# Fitting a nanobody to an acidic surface of a PPC domain

A surface rich in carboxylates poses a chemical problem: its charges are well hydrated, and a binder that covers them must make up for the water it displaces. This site, on a PPC domain-containing protein from an Actinomycetes bacterium, combined acidic loops with a partly polar helix and a patch of aromatic side chains.

Target sequence: MRTYPSDDGRAAFVSLERDEDLMDGLNLAVAELGFRAATLQVIGGLEEAALGYLDPSTQEYVRTTTGHVEIASGLGNVSVRDGEPFIHLHLVVSGIDGSARGGHAMDGCRAFVVEAYLRELTGPPPVRLPVEGMALKVWPGTPPTAS

Starting nanobody sequence: QVQLVESGGGLVQAGGSLRLSCAASGRTDIISRMGWFRQAQGKEREFVATIRWSGGRTYYTNSVKGRFTISRDDATNTVYLQMNSLKPEDTAIYYCAARKMNHLGNIFHPNGYDYWGQGTQVTVSS

Folding the sequences together gives this model.
């Protein structure tokens, strides 16, 4: 993983090494840049992809894996979860026949070529909190109050 | 569902070596990675090393690079931490950790792991 920060340090391009895990590499980049809130855009190619679908009836992720694909679209954000930066990223990937599939980027997305853009959001970061009946911690609709 | 048992801790003089072991049992088919964290007295638990189960890619905290090596044995579901050139600053309780395949947390933080061992003490005397 390598970062290419802007002069003001508020944005960066990120590249991954071949065979590096997408989420591992992006987490390293976020840690190096010191971002706690950001927009995230990703394009490139993966030797393997692992995509999740959160089944609303079970609150379990259904995992799907693929071989070599293009990253046709990668959109996400960085926010705070349990006091730490947390990357939420969704991909649309395409195969050799142009068929597309998408989902939540999971562990197991192995880079062929990955090029990302991170833009820091200044001010207090959004904080992910638990919601009853949901496995995914989300940004609350009403901010927590001190009392 | 997953049990982790560490072994191999102890007292060693500075410059010495230790090898920690962590045996995983139970639902090991759901594990995507295993790692080592440590907690020195009065400090928070910190990342040391991690290994991805598929492909074996490793990461290390900067203070241990070149001195520590994480490795795995798929046949026994065991992860090792070879610790060379030990320093007094390496004194801590070392914890084995395992991450489920669908975990979303950051692998460089304790909250990125689902299962934990009891810990094994490593003491490095000057």
């Amino acid at each position: 993983m390598r970062t290419y920060p802007s002069d003001d340090g508020r944005a960066a391009f990120v590249s991954l090494e071949r065979d590096e895990d997408l989420m591992d590499g992006l987490n390293l980049a976020v840690a190096e840049l010191g971002f706690r809130a950001a927009t995230l855009q990703v394009i490139g190619g993966l030797e393997e992809a692992a995509l999740g679908y959160l089944d609303p009836s079970t609150q379990e992720y259904v995992r799907t894996t693929t071989g070599h694909v293009e990253i046709a679209s990668g959109l996400g954000n960085v926010s705070v979860r349990d006091g730490e930066p947390f990357i939420h990223l969704h991909l649309v990937v395409s195969g050799i026949d142009g068929s597309a599939r998408g989902g939540h980027a999971m562990d197991g997305c192995r880079a062929f070529v990955v090029e990302a853009y991170l833009r820091e959001l200044t001010g207090p970061p959004p904080v992910r909190l638990p919601v009853e009946g949901m496995a995914l911690k989300v940004w609350p609709g009403t901010p927590p109050t001190a009392s | 569902q997953v049990q982790l048992v560490e072994s191999g801790g102890g007292l060693v003089q500075a410059g010495g070596s230790l090898r920690l072991s962590c045996a995983a049992s139970g639902r090991t088919d759901i594990i995507s990675r295993m790692g080592w964290f440590r907690q020195a007295q009065g400090k928070e638990r910190e990342f040391v090393a991690t290994i991805r189960w598929s492909g074996g890619r490793t990461y290390y905290t900067n203070s241990v690079k070149g001195r520590f090596t994480i490795s795995r044995d798929d046949a026994t579901n065991t992860v090792y931490l070879q610790m060379n050139s030990l320093k007094p600053e390496d004194t801590a309780i070392y914890y084995c950790a395992a991450r489920k395949m669908n975990h979303l947390g950051n692998i460089f933080h304790p909250n990125g792991y689902d299962y934990w061992g009891q810990g094994t003490q490593v003491t490095v005397s000057s």

All structures and binding outcomes here were computed, not measured. Residues are numbered sequentially along each chain, without an antibody numbering scheme. Each variant was made from, and compared with, the best design so far, called the working design. Substitutions always refer to the binder.

## The acidic loops and the CDR3 contacts

Introduced into the starting design, R99K was predicted to produce no net change in binding. In CDR3, lysine kept arginine's salt bridge to target D107, suggesting that either positive group could serve. New polar contacts elsewhere brought no advantage, and R99 stayed.

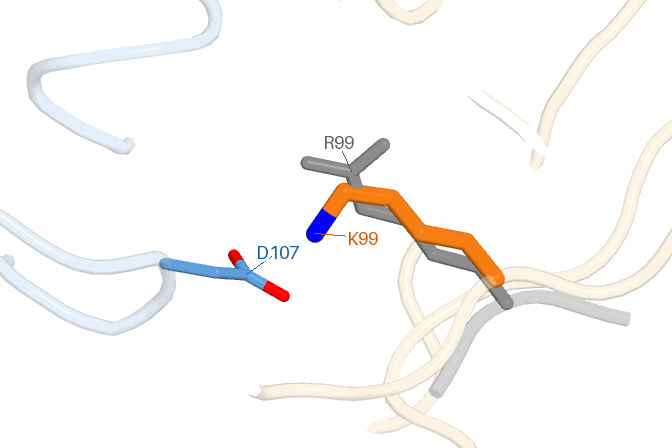
R99K beside target D107, with the old side chain in gray, the new one in orange and target residues in blue. Dashes in these pictures mark polar contacts in a single prediction; the text follows the consensus of the predictions, so the two can differ.

Applied to the working design, N106L disfavored binding in the model. This CDR3 asparagine had packed against and hydrogen-bonded to N27 on the target helix. Leucine touched target N27 and P85 but lost the bond, and its greasy bulk may have suited that polar neighbor poorly.

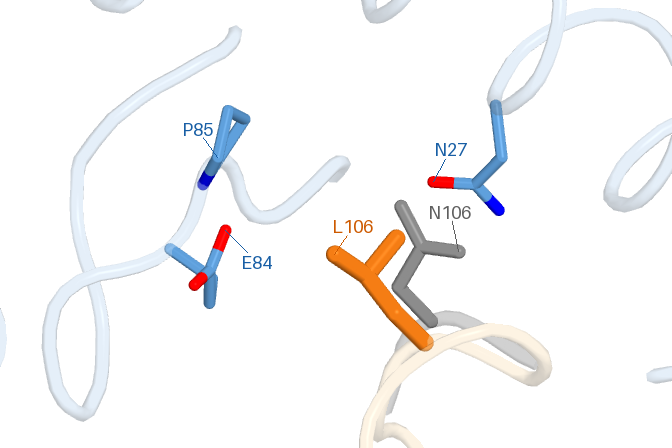
N106L near target N27, E84 and P85.

The R57K/G105R variant's affinity was estimated to be lower than the working design's. In CDR2, R57 had hydrogen-bonded to the backbone of target D19 and rested on E20, while G105 in CDR3 grazed target R81 and F86. An arginine near R81 might have been repelled, but no reliable pose emerged to show which substitution mattered.

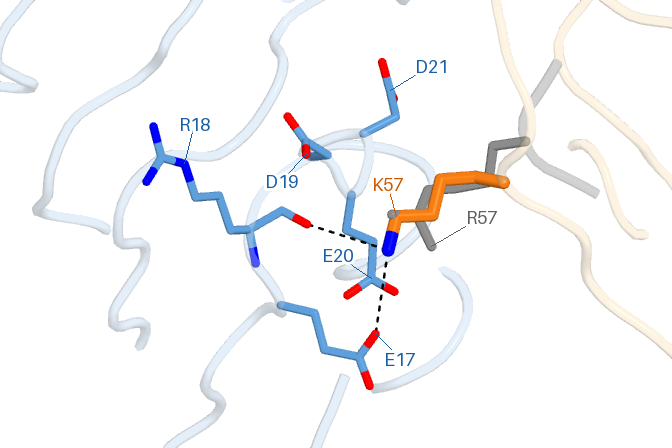
R57K beside the target loop from E17 to D21.

N102R/N106P produced a large predicted loss in binding. In CDR3, N102 had bonded to the backbone of target Y61 and touched Y61 and M106, while N106 bonded to target N27. Proline might have distorted the loop, or arginine crowded it, but the complex was too uncertain to tell.

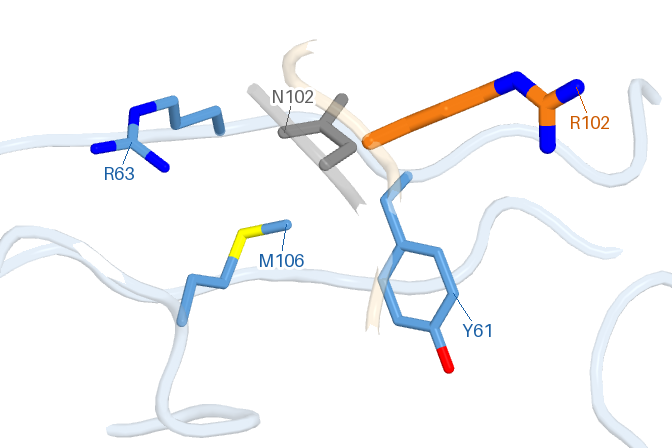
N102R near target Y61, R63 and M106.

## CDR2 and the aromatic patch

Applied to the still unchanged working design, R52A/L104M was predicted to disfavor binding. Alanine removed the CDR2 salt bridge to target D21, leaving no stable contact. In CDR3, methionine covered the same patch as leucine: target Y61, F86, H104 and M106. The missing charge was a plausible cause, though neither substitution was tested alone.

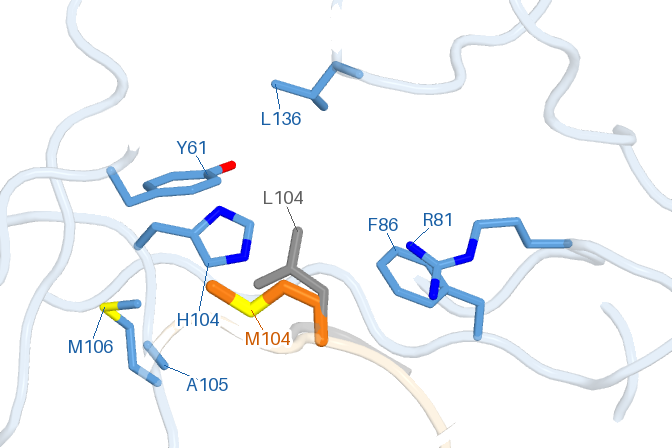
L104M among target Y61, F86, H104 and M106.

The Y59K variant's affinity was estimated to be close to the working design's. This CDR2 tyrosine had lain against D24 and L28 of the target helix, whereas lysine formed a salt bridge with target E20. Packing was apparently traded evenly for a charge pair, and Y59 stayed.

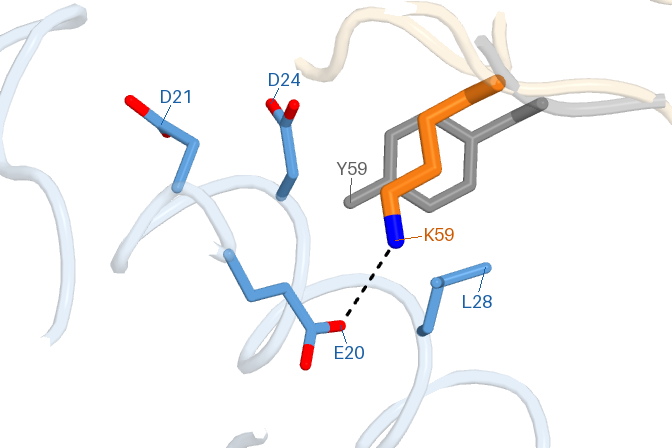
Y59K with target E20, D21, D24 and L28.

Introduced alone, L104R produced no net change in computed binding. Arginine still lay against target Y61 and F86 and added a hydrogen bond to Y61, but gave up target H104 and M106. The patch thus seemed to tolerate a polar group on a flexible chain, although leucine was retained.

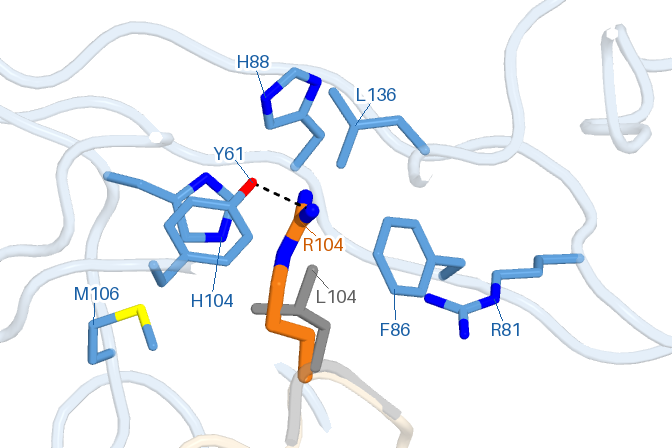
L104R near target Y61, F86, H104 and M106.

Y59R/L104M disfavored binding in the prediction. R59 left the target helix for a salt bridge with target E20, M104 kept leucine's partners, and binder M101 lost its backbone hydrogen bond to target R63. Methionine had now appeared in two losing variants, which made it suspect without establishing its guilt.

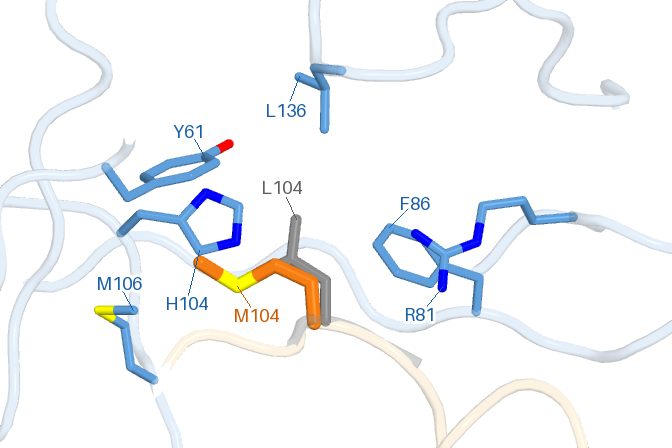
L104M with target Y61, R81, F86, H104 and M106.

The R33I/R57M variant's estimated affinity was close to the working design's, and it was set aside. In CDR1, isoleucine gave up the salt bridge to target D24. M57 still touched target E20 but no longer bonded to the D19 backbone. Binder R52 gained salt bridges to target D24 and D107, perhaps compensating.

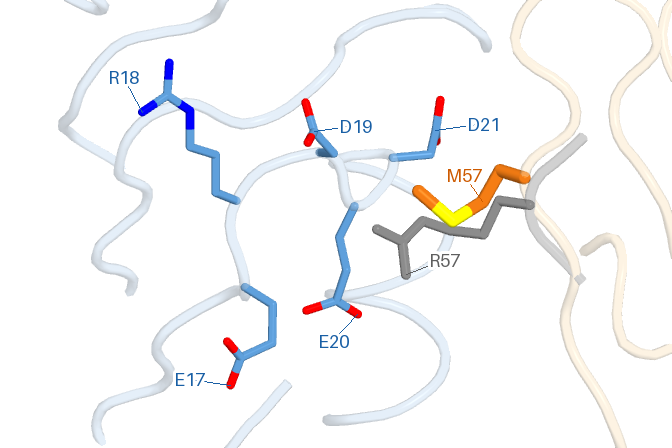
R57M beside target E17, D19 and E20.

## CDR3 along the helix and neighboring strand

Introduced into the working design, H109T/N111R produced no net change in predicted binding. Threonine added a hydrogen bond to target E84, which histidine had only touched. Where N111 had brushed target D82, arginine bonded to its backbone and packed against D82 and E84. These possibly exposed bonds may have offered little over water, and neither substitution was kept.

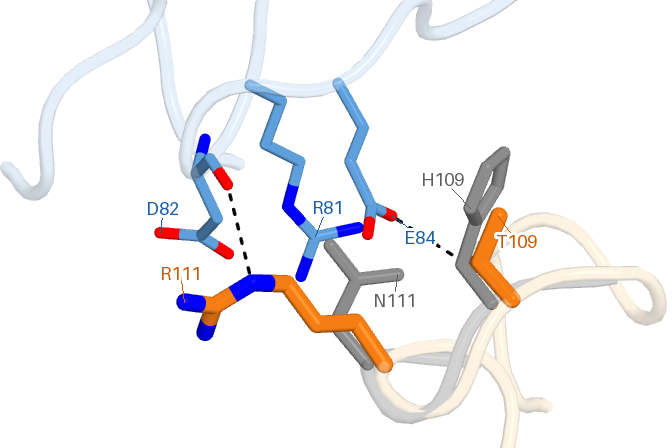
H109T/N111R near target R81, D82 and E84.

Applied to the working design, N106S/N111S was predicted to favor binding, and both serines were carried forward. S106 touched target N27 without the former hydrogen bond, while S111 settled against target D82. Binder M101 lost its backbone bond to target R63. The contacts did not explain the gain, though smaller side chains may have let the loop sit more comfortably.

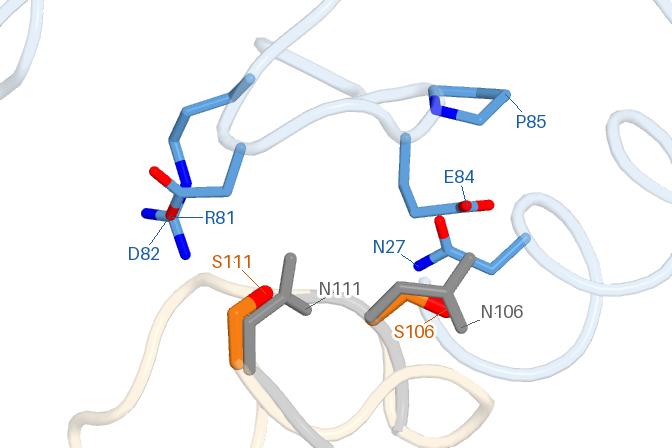
N106S/N111S with target N27, D82, E84 and P85.

The F108Y variant's affinity was estimated to be close to that of the new working design. The ring stayed against target N27 and L28, and tyrosine added packing on target D24 and a hydrogen bond to its backbone. That bond may merely have repaid the cost of desolvating the hydroxyl, and F108 remained.

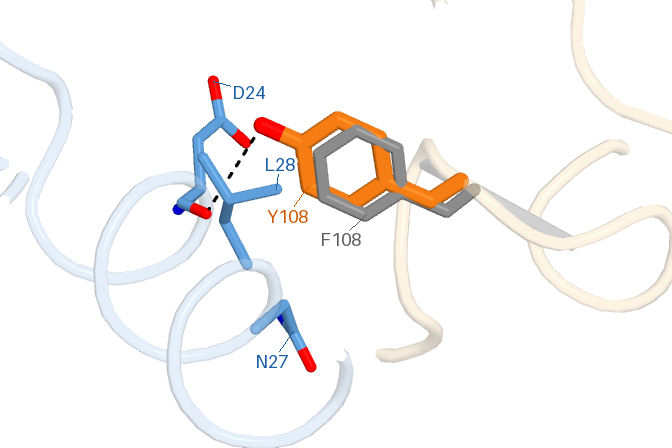
F108Y against target D24, N27 and L28.

## Salt bridges and position 104

Introduced together, R99Q/L104Y produced a large loss in predicted binding. Glutamine removed the charge that had paired with target D107, and tyrosine put a rigid ring where leucine had met the aromatic patch. Either could have been responsible, and the model gave no dependable pose.

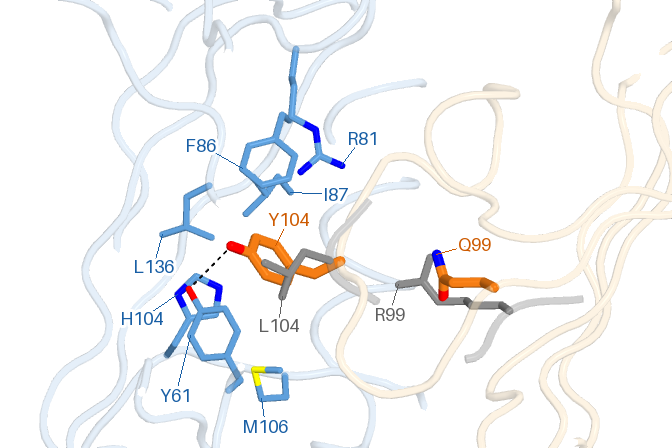
R99Q/L104Y, shown around target Y61, F86, H104 and M106.

R52K was binding-neutral in the model. Lysine preserved the salt bridge to target D21, suggesting that the charge mattered more than the group carrying it. Arginine was retained.

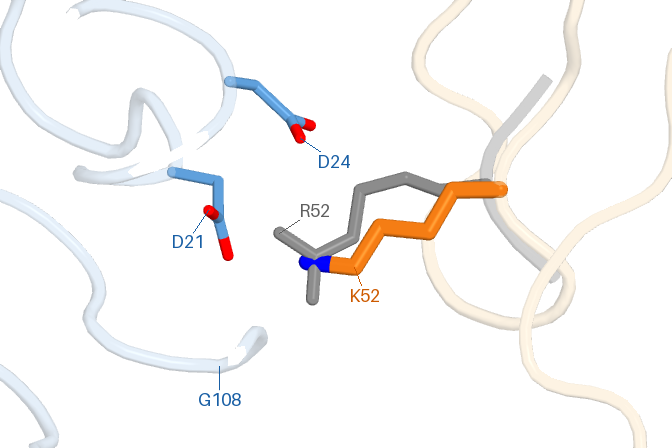
R52K near target D21, D24 and G108.

The L104F/S106N variant's affinity was estimated to be lower than the working design's. Phenylalanine kept leucine's partners, but the restored asparagine only skimmed target N27 and P85, and binder M101 lost its packing on target R63. Greater bulk at either position may have shifted CDR3.

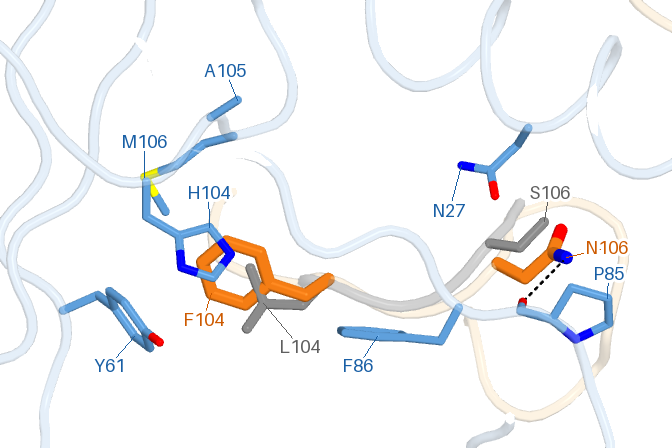
L104F/S106N with target N27, Y61, P85, F86 and H104.

Introduced into the working design, R57F/L104Q produced a predicted gain in binding, and both were kept. R57, by then salt-bridged to target E17, gave way to a ring lying across target E17, D19 and E20. Q104 lost target M106 but still packed on Y61, F86 and H104, adding a hydrogen bond to H104 and another from its own backbone to target R81. Broader packing in CDR2 and a polar fit in CDR3 could each have helped.

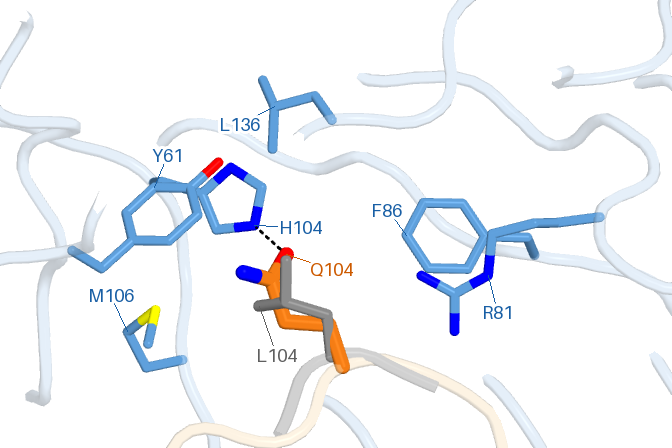
L104Q among target Y61, R81, F86 and H104.

## The helix face

Applied alone to this working design, S106N strongly disfavored binding in the prediction. Like serine, asparagine touched target N27 without a hydrogen bond. Elsewhere, binder R52 lost a recently gained bond to the target D19 backbone, while binder S32 gained one to target D107. These shifts hardly explained so large a loss, but the reversion isolated serine's value in this background, probably a matter of size.

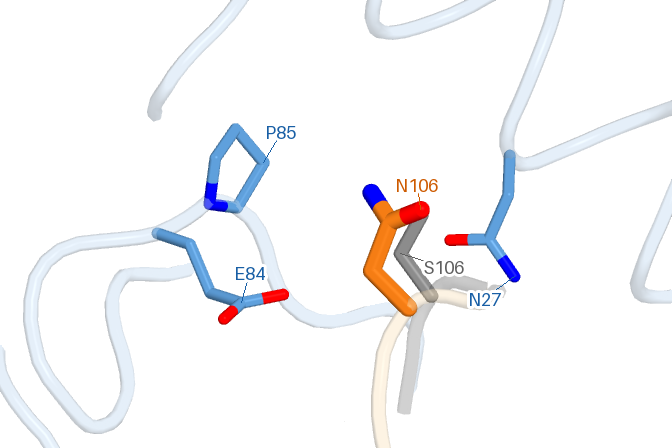
S106N near target N27, E84 and P85.

The I107T variant's affinity was estimated to be higher than the working design's, and threonine was adopted. In CDR3, isoleucine had pressed a hydrocarbon against target D24. Threonine, similarly branched, offered a hydrogen bond instead, which likely suited the carboxylate better. Binder R33 also gained a salt bridge to target D21, although binder R52 came close to the like charge of target R110.

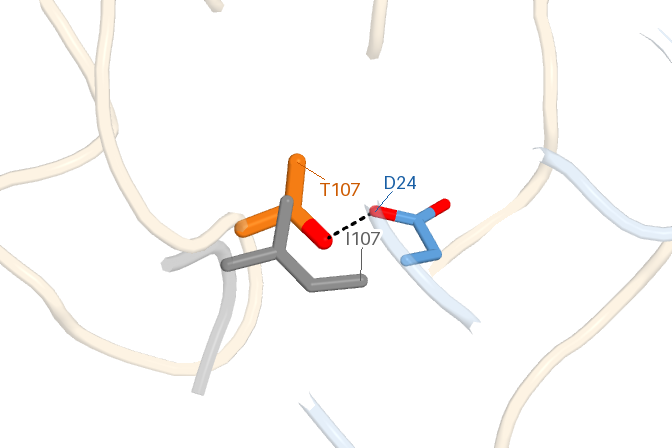
I107T beside target D24.

## The interface as a whole

The best design carried R57F/L104Q/N106S/I107T/N111S. It was predicted to bind far better than the starting nanobody, with a confidently modelled interface.

Final sequence: QVQLVESGGGLVQAGGSLRLSCAASGRTDIISRMGWFRQAQGKEREFVATIRWSGGFTYYTNSVKGRFTISRDDATNTVYLQMNSLKPEDTAIYYCAARKMNHQGSTFHPSGYDYWGQGTQVTVSS

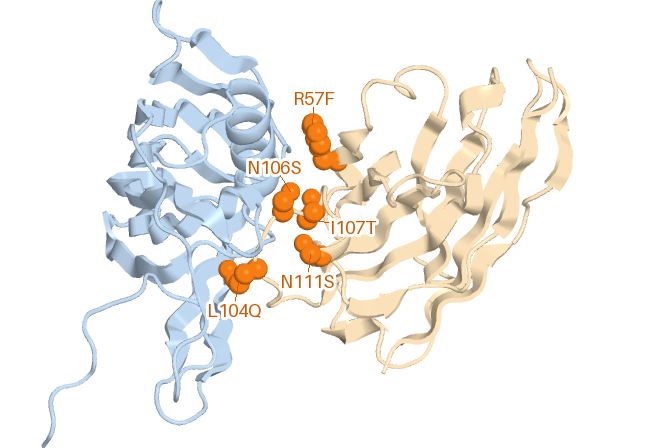
The final complex, with the target in pale blue, the binder in pale orange and side chains that differ from the start as orange spheres.

The predictions favored positive charge at binder positions 52 and 99, facing target D21 and D107, with lysine serving about as well as arginine. R33 also paired with target D21 and D24 but appeared more replaceable. Along the target helix, they favored a small serine at 106 beside N27 and a hydroxyl at 107 for D24, while the rings of binder Y59 and F108 covered L28. Phenylalanine at 57 on the acidic loop and glutamine at 104 on the aromatic patch were favored as a pair, and binder M101 and N102 held target R63 and Y61. Serine at 111 was carried along without separate evidence.

The clearest things to avoid were leucine or asparagine at 106. Removing the charge at 52 or 99, placing methionine or an aromatic ring at 104, and introducing arginine at 59, 102 or 105 or proline at 106 all accompanied predicted losses, but only in combinations. Extra salt bridges and hydrogen bonds often changed nothing, so the predictions favored matching each side chain's size and polarity to its neighbors over simply adding contacts.